# Nanobody substitutions against a TIGR04076 family protein

## The starting interface

The target was a TIGR04076 family protein from Oscillospiraceae, possibly a single domain of it, and the binder was a nanobody. All structures and effects on binding were computed, and none has been tested experimentally. Residues are numbered sequentially along each chain, not by an antibody scheme.

Target sequence: MKRVRITVLKCAWNEDLVEKYASPGLRPCDYHQPGQVYYTNGWQKPEGMCDNAWKSMMEYAMTLAHGGGNFYNGELKDPKAFIASCNDGFRPVSFLLEATEDDAPIFM

Starting nanobody: EVQLVESGGGLVQAGGSLGLSCSASGLIFRNYEMGWYRQAPGKQREFVARIDSQGYTEYADTVKGRFTISRDNAKNTVYLQMNSLKPEDTAVYYCSSEFTKLEKYWGQGTLVTVSS

In CDR1, binder N31 hydrogen-bonded to the backbone of target G35. In CDR2, binder R50 and D52 formed salt bridges with target D102 and R3, respectively, while D52 and Q54 rested against target Y39. Binder Y56 lay against target R3 and D102, with binder E58 also near D102. In CDR3, binder E98 paired with target R5, and binder F99, T100 and K101 lay along the strands bearing target T7, G35, L96 and E98.

Every substitution below was made in the binder, and each trial was compared with the incumbent, the best design up to that point.

## The strands and the loop around target D102

Trial 1 combined N31→K, S53→N and F99→K, and predicted binding was weaker. The original N31 had bonded to target G35, F99 had packed against target T7 and G35, and S53 had grazed target V37 and Y39. The variant could not be placed reliably, leaving the cause unresolved.

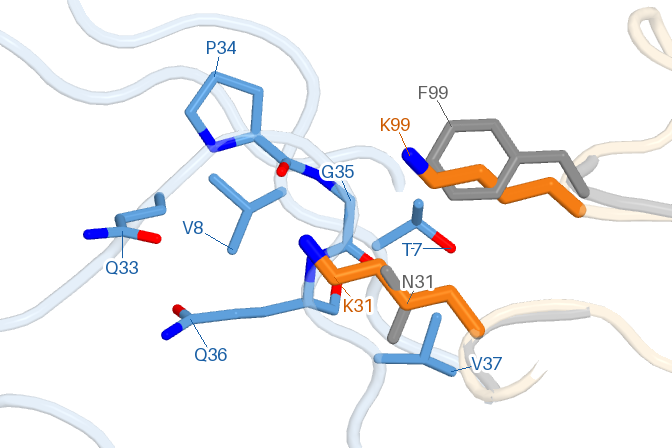
F99→K and N31→K near target T7 and G35, overlaid on the earlier pose, with old side chains gray, new ones orange and target residues blue. Here and below, any dashes link polar atoms that lie close in one sampled model; a bond that most other predictions lack is treated as absent in the text.

In trial 2, E58→R was predicted to boost binding. The glutamate had placed a negative charge beside target D102. Arginine formed a salt bridge there, packed against target E101 and bonded to its backbone. Turning repulsion into attraction probably explained the gain, although binder K101 stopped packing against target E98. This variant became the incumbent.

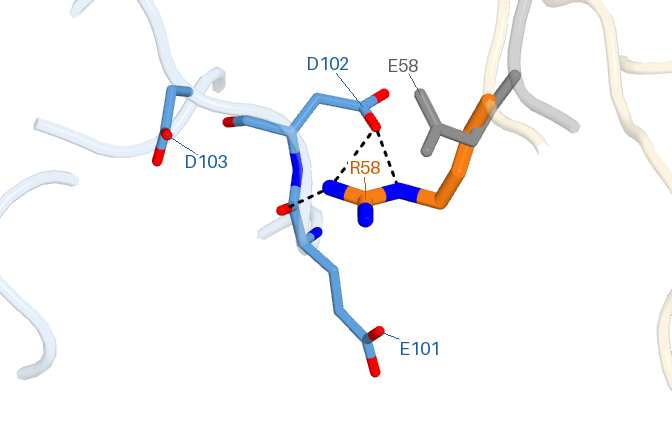
E58→R beside target E101, D102 and D103.

Trial 3, with S53→F, F99→L and K101→V, gave a much poorer predicted binder. No dependable pose emerged. Valine could not have kept the salt bridge between binder K101 and target D78, but the other substitutions may also have contributed.

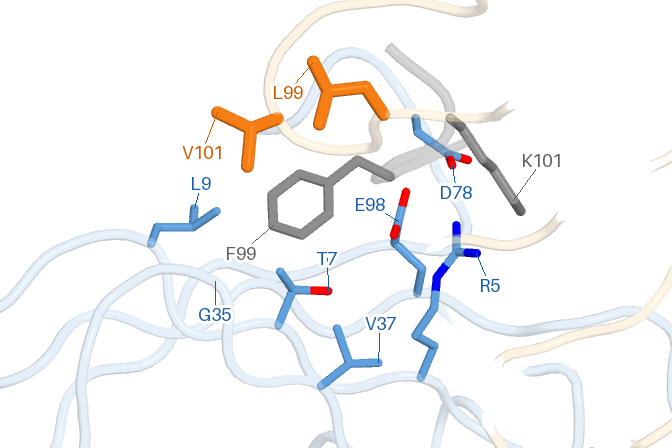
K101→V and F99→L near target T7, G35, D78 and E98, overlaid on the earlier pose.

The calculation favored trial 4, comprising R50→K, F99→Q and K101→R. Binder K50 kept the salt bridge to target D102. Binder Q99 preserved the packing on target T7 and G35, and added hydrogen bonds to the G35 backbone and, through its own backbone, to target R5. Binder R101 bridged both target D78 and E98 and gained a bond to the backbone of target K80, despite approaching the positive target R5. The richer polar network plausibly helped, and all three substitutions were carried forward.

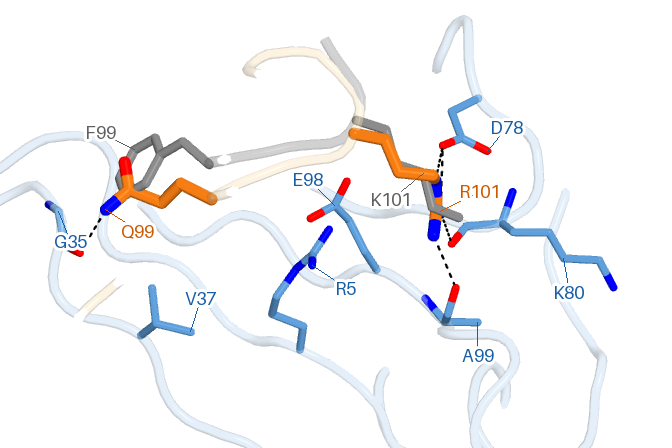
K101→R and F99→Q among target R5, G35, D78, K80 and E98.

## The Y39 surface and its flanks

Trial 5 introduced D52→L, S53→V and Y56→H, and predicted binding was stronger. Binder L52 packed against target R3 and Y39, giving up the aspartate's salt bridge to R3 but also its proximity to the negative target D102. Where serine had only grazed, binder V53 packed on target V37 and Y39, with a backbone hydrogen bond to Y39. Binder H56 largely withdrew from target R3, and binder E33 gained contact with Y39. Nonpolar side chains appeared to suit this surface, and the set was retained.

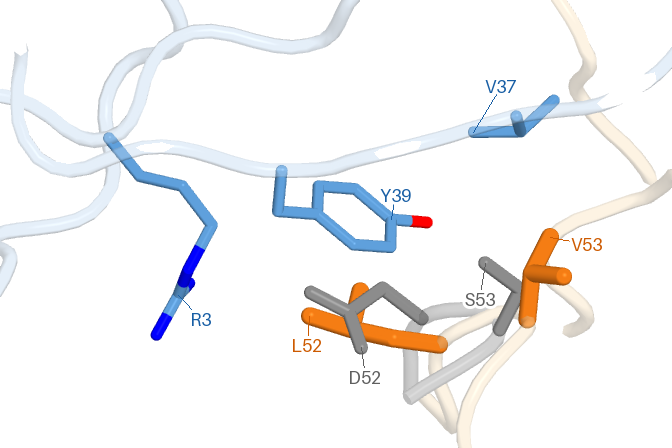
D52→L and S53→V against target R3, V37 and Y39.

In trial 6, R58→V, T100→I and R101→S were strongly disfavored by the calculation. The model yielded no reliable pose. Removing the arginines that paired with target D102, D78 and E98 was a possible cause, inseparable from altering binder T100 against target T7 and L96.

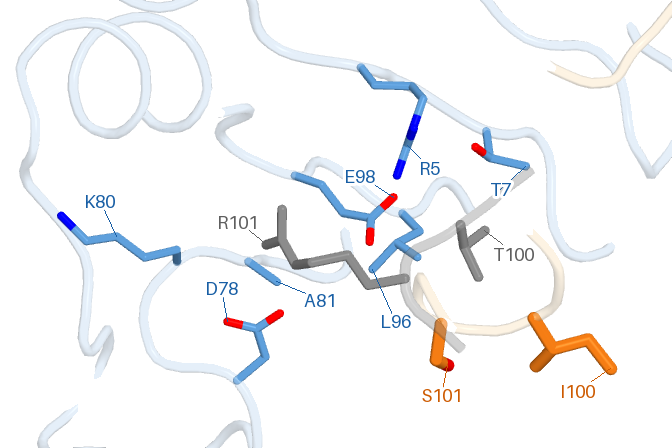
R101→S and T100→I near target T7, D78, L96 and E98, overlaid on the earlier pose.

Trial 7 restored starting residues through K50→R, V53→S and R101→K, and was predicted to diminish binding greatly. Binder R50 still paired with target D102, but S53 lost valine's close fit to target V37 and Y39. Binder K101 kept the salt bridge to target D78 while losing that to target E98 and the bond to target K80. Either set of losses could have mattered.

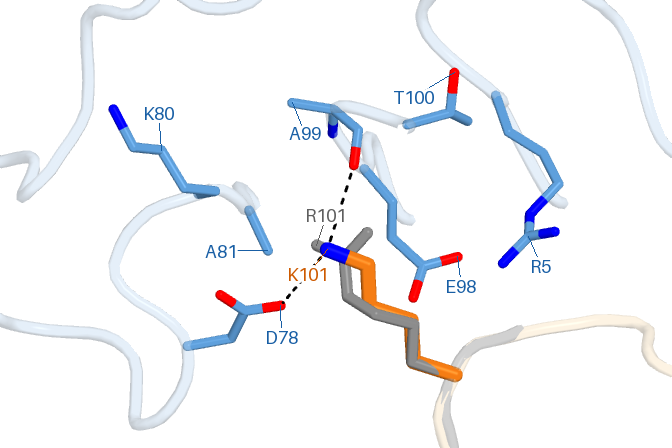
R101→K near target D78, K80, E98 and A99.

Trial 8 tested Q54→N alone, and predicted binding was much weaker. The glutamine had rested on target Y39, and the variant had no trustworthy pose. The contacts did not explain so large an effect from a slightly shorter amide.

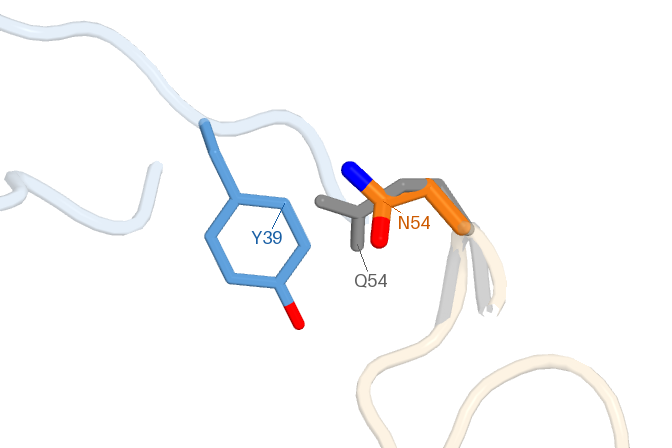
Q54→N beside target Y39, overlaid on the earlier pose.

The L52→V, Q54→R and T100→F variant of trial 9 was a far poorer predicted binder. The replaced residues had packed against target R3, Y39, T7 and L96. Phenylalanine may have been too bulky for the threonine's place, but without a credible pose this remained conjecture.

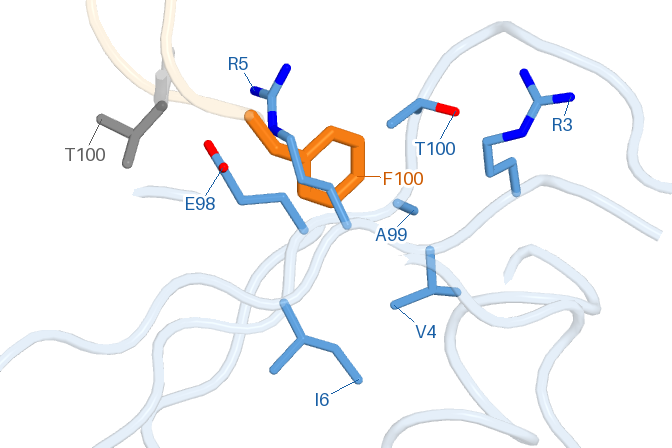
T100→F near target R5, E98 and A99, overlaid on the earlier pose.

## The acidic residues D78, E98 and D102 of the target

In trial 10, R101→Q was predicted to diminish binding. Glutamine kept only the hydrogen bond from its backbone to target E98. The salt bridges to target D78 and E98 disappeared, as did the bonds to the backbone of target K80 and A99. This isolated substitution suggested that a long neutral side chain could not replace a positive one here.

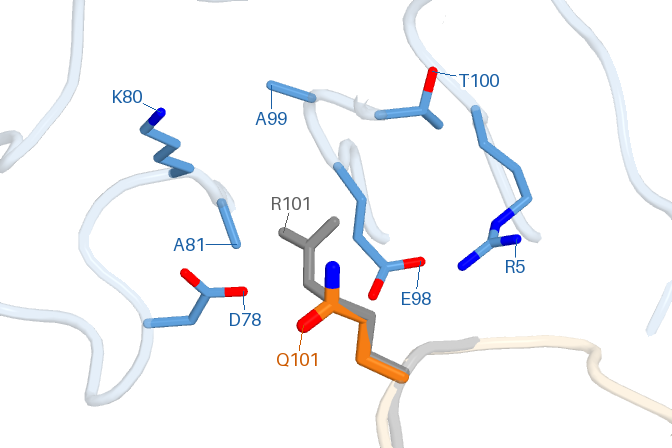
R101→Q near target D78, K80, E98 and A99.

Trial 11 combined Q54→N, R58→K and E103→D and produced a better predicted binder, which became the incumbent. Binder N54 still rested on target Y39, and K58 kept the salt bridge to target D102 while also packing against it. Binder position 103 had no persistent target contact before or after. These small differences did not clearly explain the gain. Since Q54→N alone had been strongly disfavored, its effect apparently depended on the accompanying substitutions.

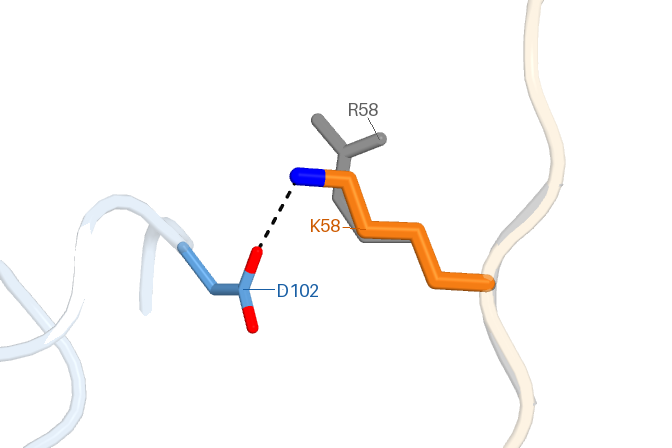
R58→K beside target D102.

With L52→F, N54→T and R101→V in trial 12, predicted binding was far weaker. No pose was well supported. Valine lacked the charge to pair with target D78 and E98, although both other substitutions also altered residues lying on target Y39.

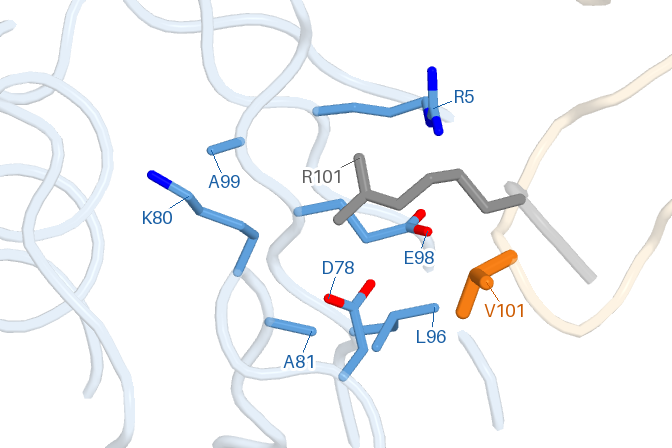
R101→V near target D78, K80 and E98.

## The strand surface around target T7, G35 and V37

Trial 13, carrying V53→S, Q99→F and R101→K, was heavily disfavored by the calculation. Binder F99 packed against target T7, G35 and V37 but lacked glutamine's hydrogen bonds to target R5 and G35. Serine again loosened contact with target V37 and Y39, lysine lost the salt bridge to target E98, and binder T100 stopped packing on target T7. The added aromatic contact seemingly could not offset these losses.

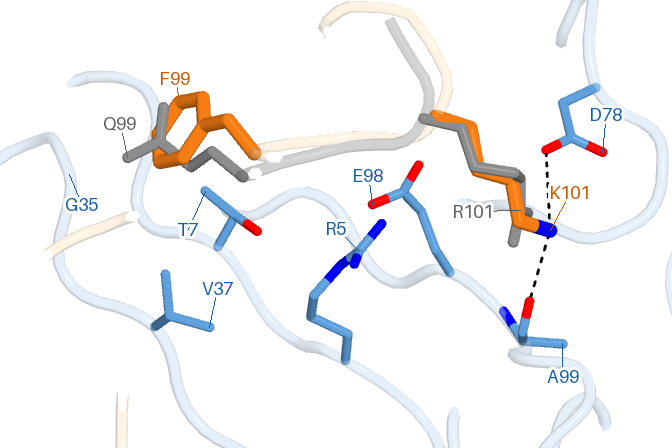
R101→K and Q99→F near target T7, G35, V37, D78 and E98.

In trial 14, V53→H, N54→G and Q99→V were predicted to diminish binding sharply. The variant could not be positioned with confidence. Glycine offered no side chain to target Y39, and valine had no amide for the backbone of target G35, but neither effect was isolated.

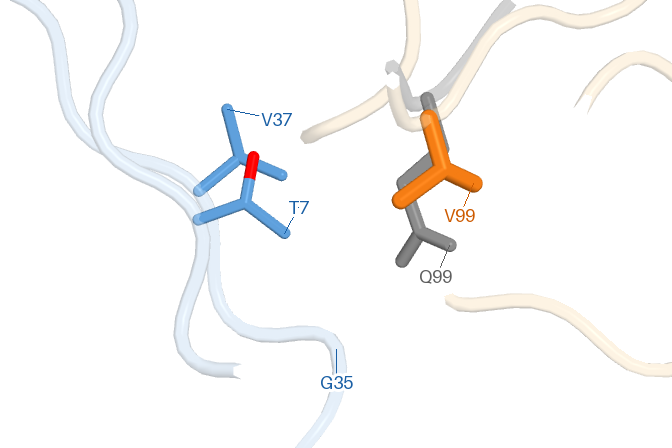
Q99→V near target T7, G35 and V37.

Trial 15 made L52→V, Q99→M and R101→K, giving a much poorer predicted binder. The shorter binder V52 touched target Y39 but no longer reached target R3. Binder M99 kept the packing on target T7 and the backbone bond to target R5, but lost the hydrogen bond to target G35. Lysine again made fewer polar contacts than arginine. The losses may have been cumulative.

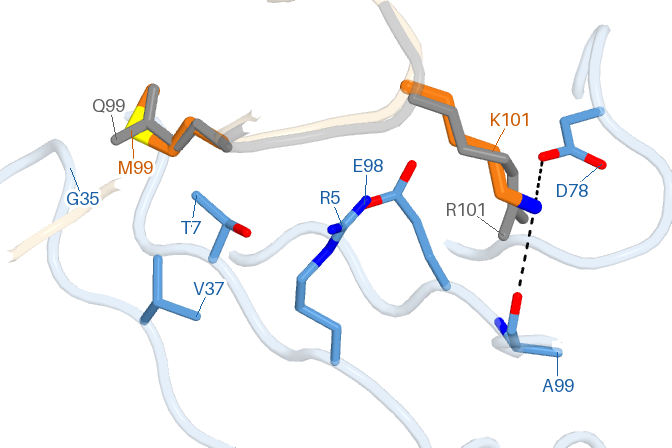
R101→K and Q99→M near target R5, T7, G35, D78 and E98.

## The site between target D78 and E98

For R101→N alone, in trial 16, predicted binding was much weaker. No reliable pose was obtained. Asparagine is short and neutral, and presumably could not span target D78 and E98 as arginine had.

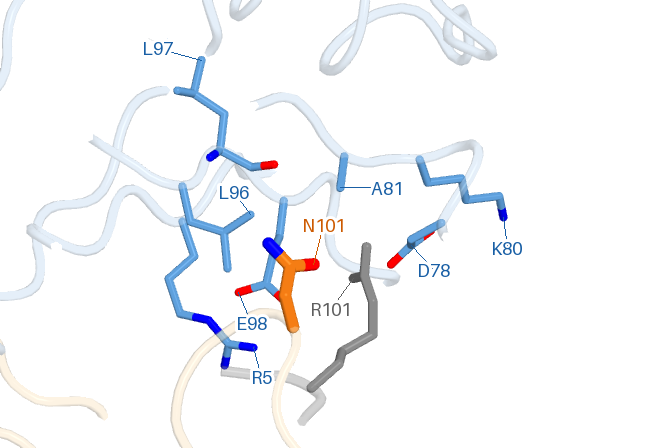
R101→N near target D78, K80 and E98, overlaid on the earlier pose.

The calculation strongly disfavored R101→Y in trial 17. This pose was also uncertain. Tyrosine offered size and a hydroxyl group but no positive charge, suggesting that bulk could not replace arginine's salt bridges.

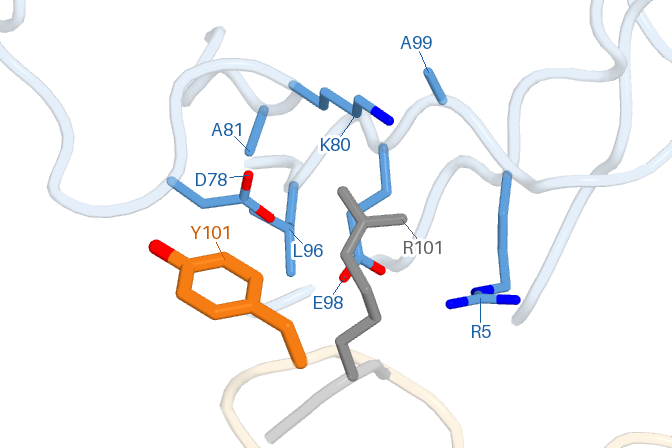
R101→Y near target D78, K80, L96 and E98.

Trial 18 combined N54→D, K58→S and R101→K, and predicted binding was essentially unchanged. Binder D54 stayed against target Y39, S58 lost the contact with target D102, and K101 kept a salt bridge only to target D78. The contacts did not explain why these losses were tolerated. The result cautioned against blaming lysine alone in trials 7, 13 and 15. The incumbent was kept.

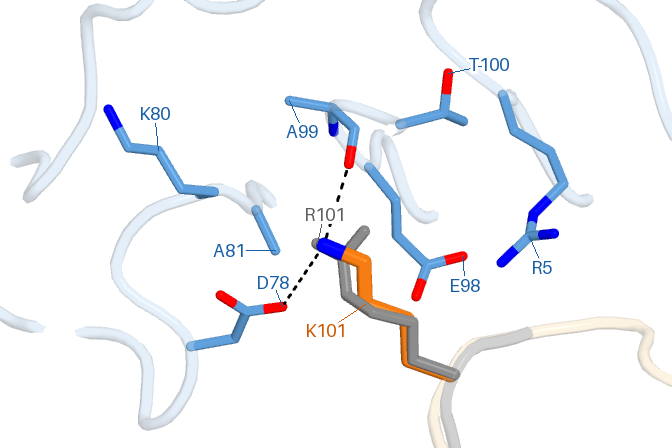
R101→K among target R5, D78, K80 and E98.

## The resulting complex

The best design overall came from trial 11. It was a far better predicted binder than the starting nanobody, with a confidently modeled interface. It carried R50→K, D52→L, S53→V, Q54→N, Y56→H, E58→K, F99→Q, K101→R and E103→D.

Final nanobody: EVQLVESGGGLVQAGGSLGLSCSASGLIFRNYEMGWYRQAPGKQREFVAKILVNGHTKYADTVKGRFTISRDNAKNTVYLQMNSLKPEDTAVYYCSSEQTRLDKYWGQGTLVTVSS

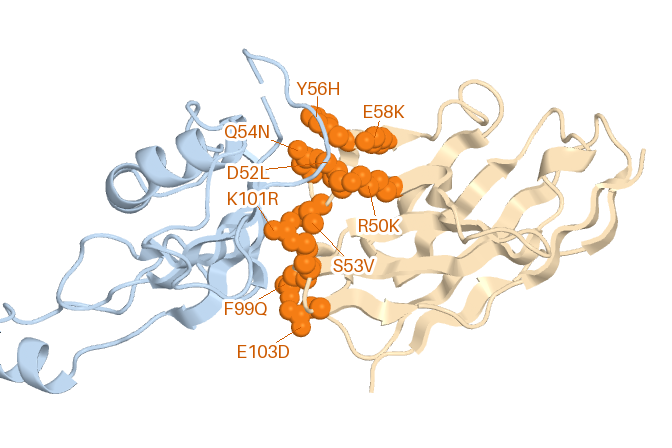
The whole final complex, with the target pale blue, the binder pale orange and side chains that differ from the start as orange spheres.

## What the target favors in a binder

The predictions favored a long, positive side chain at binder position 101, facing target D78 and E98. Arginine made the fullest contacts and lysine was tolerated in one combination, whereas glutamine, asparagine and tyrosine were each disfavored on their own. Near target D102, the favored designs had positive residues at binder positions 50 and 58. Avoiding glutamate at 58 may matter more than keeping a salt bridge there, since serine was tolerated in one variant.

On the surface formed by target R3, V37 and Y39, the calculations favored binder L52 and V53, with position 54 sensitive to context. Along the strands, they favored binder Q99, which combined packing with hydrogen bonding, and the retained T100; larger residues at 100 appeared only in disfavored variants. Those preferences came from combined substitutions and are less certain. The unchanged binder N31 bonded to target G35, and binder E33 and E98 paired with target R5. Overall, the predictions favored aliphatic packing around target Y39, hydrogen bonds along the strands and positive charge toward the acidic residues, and argued most consistently against a neutral side chain at binder position 101.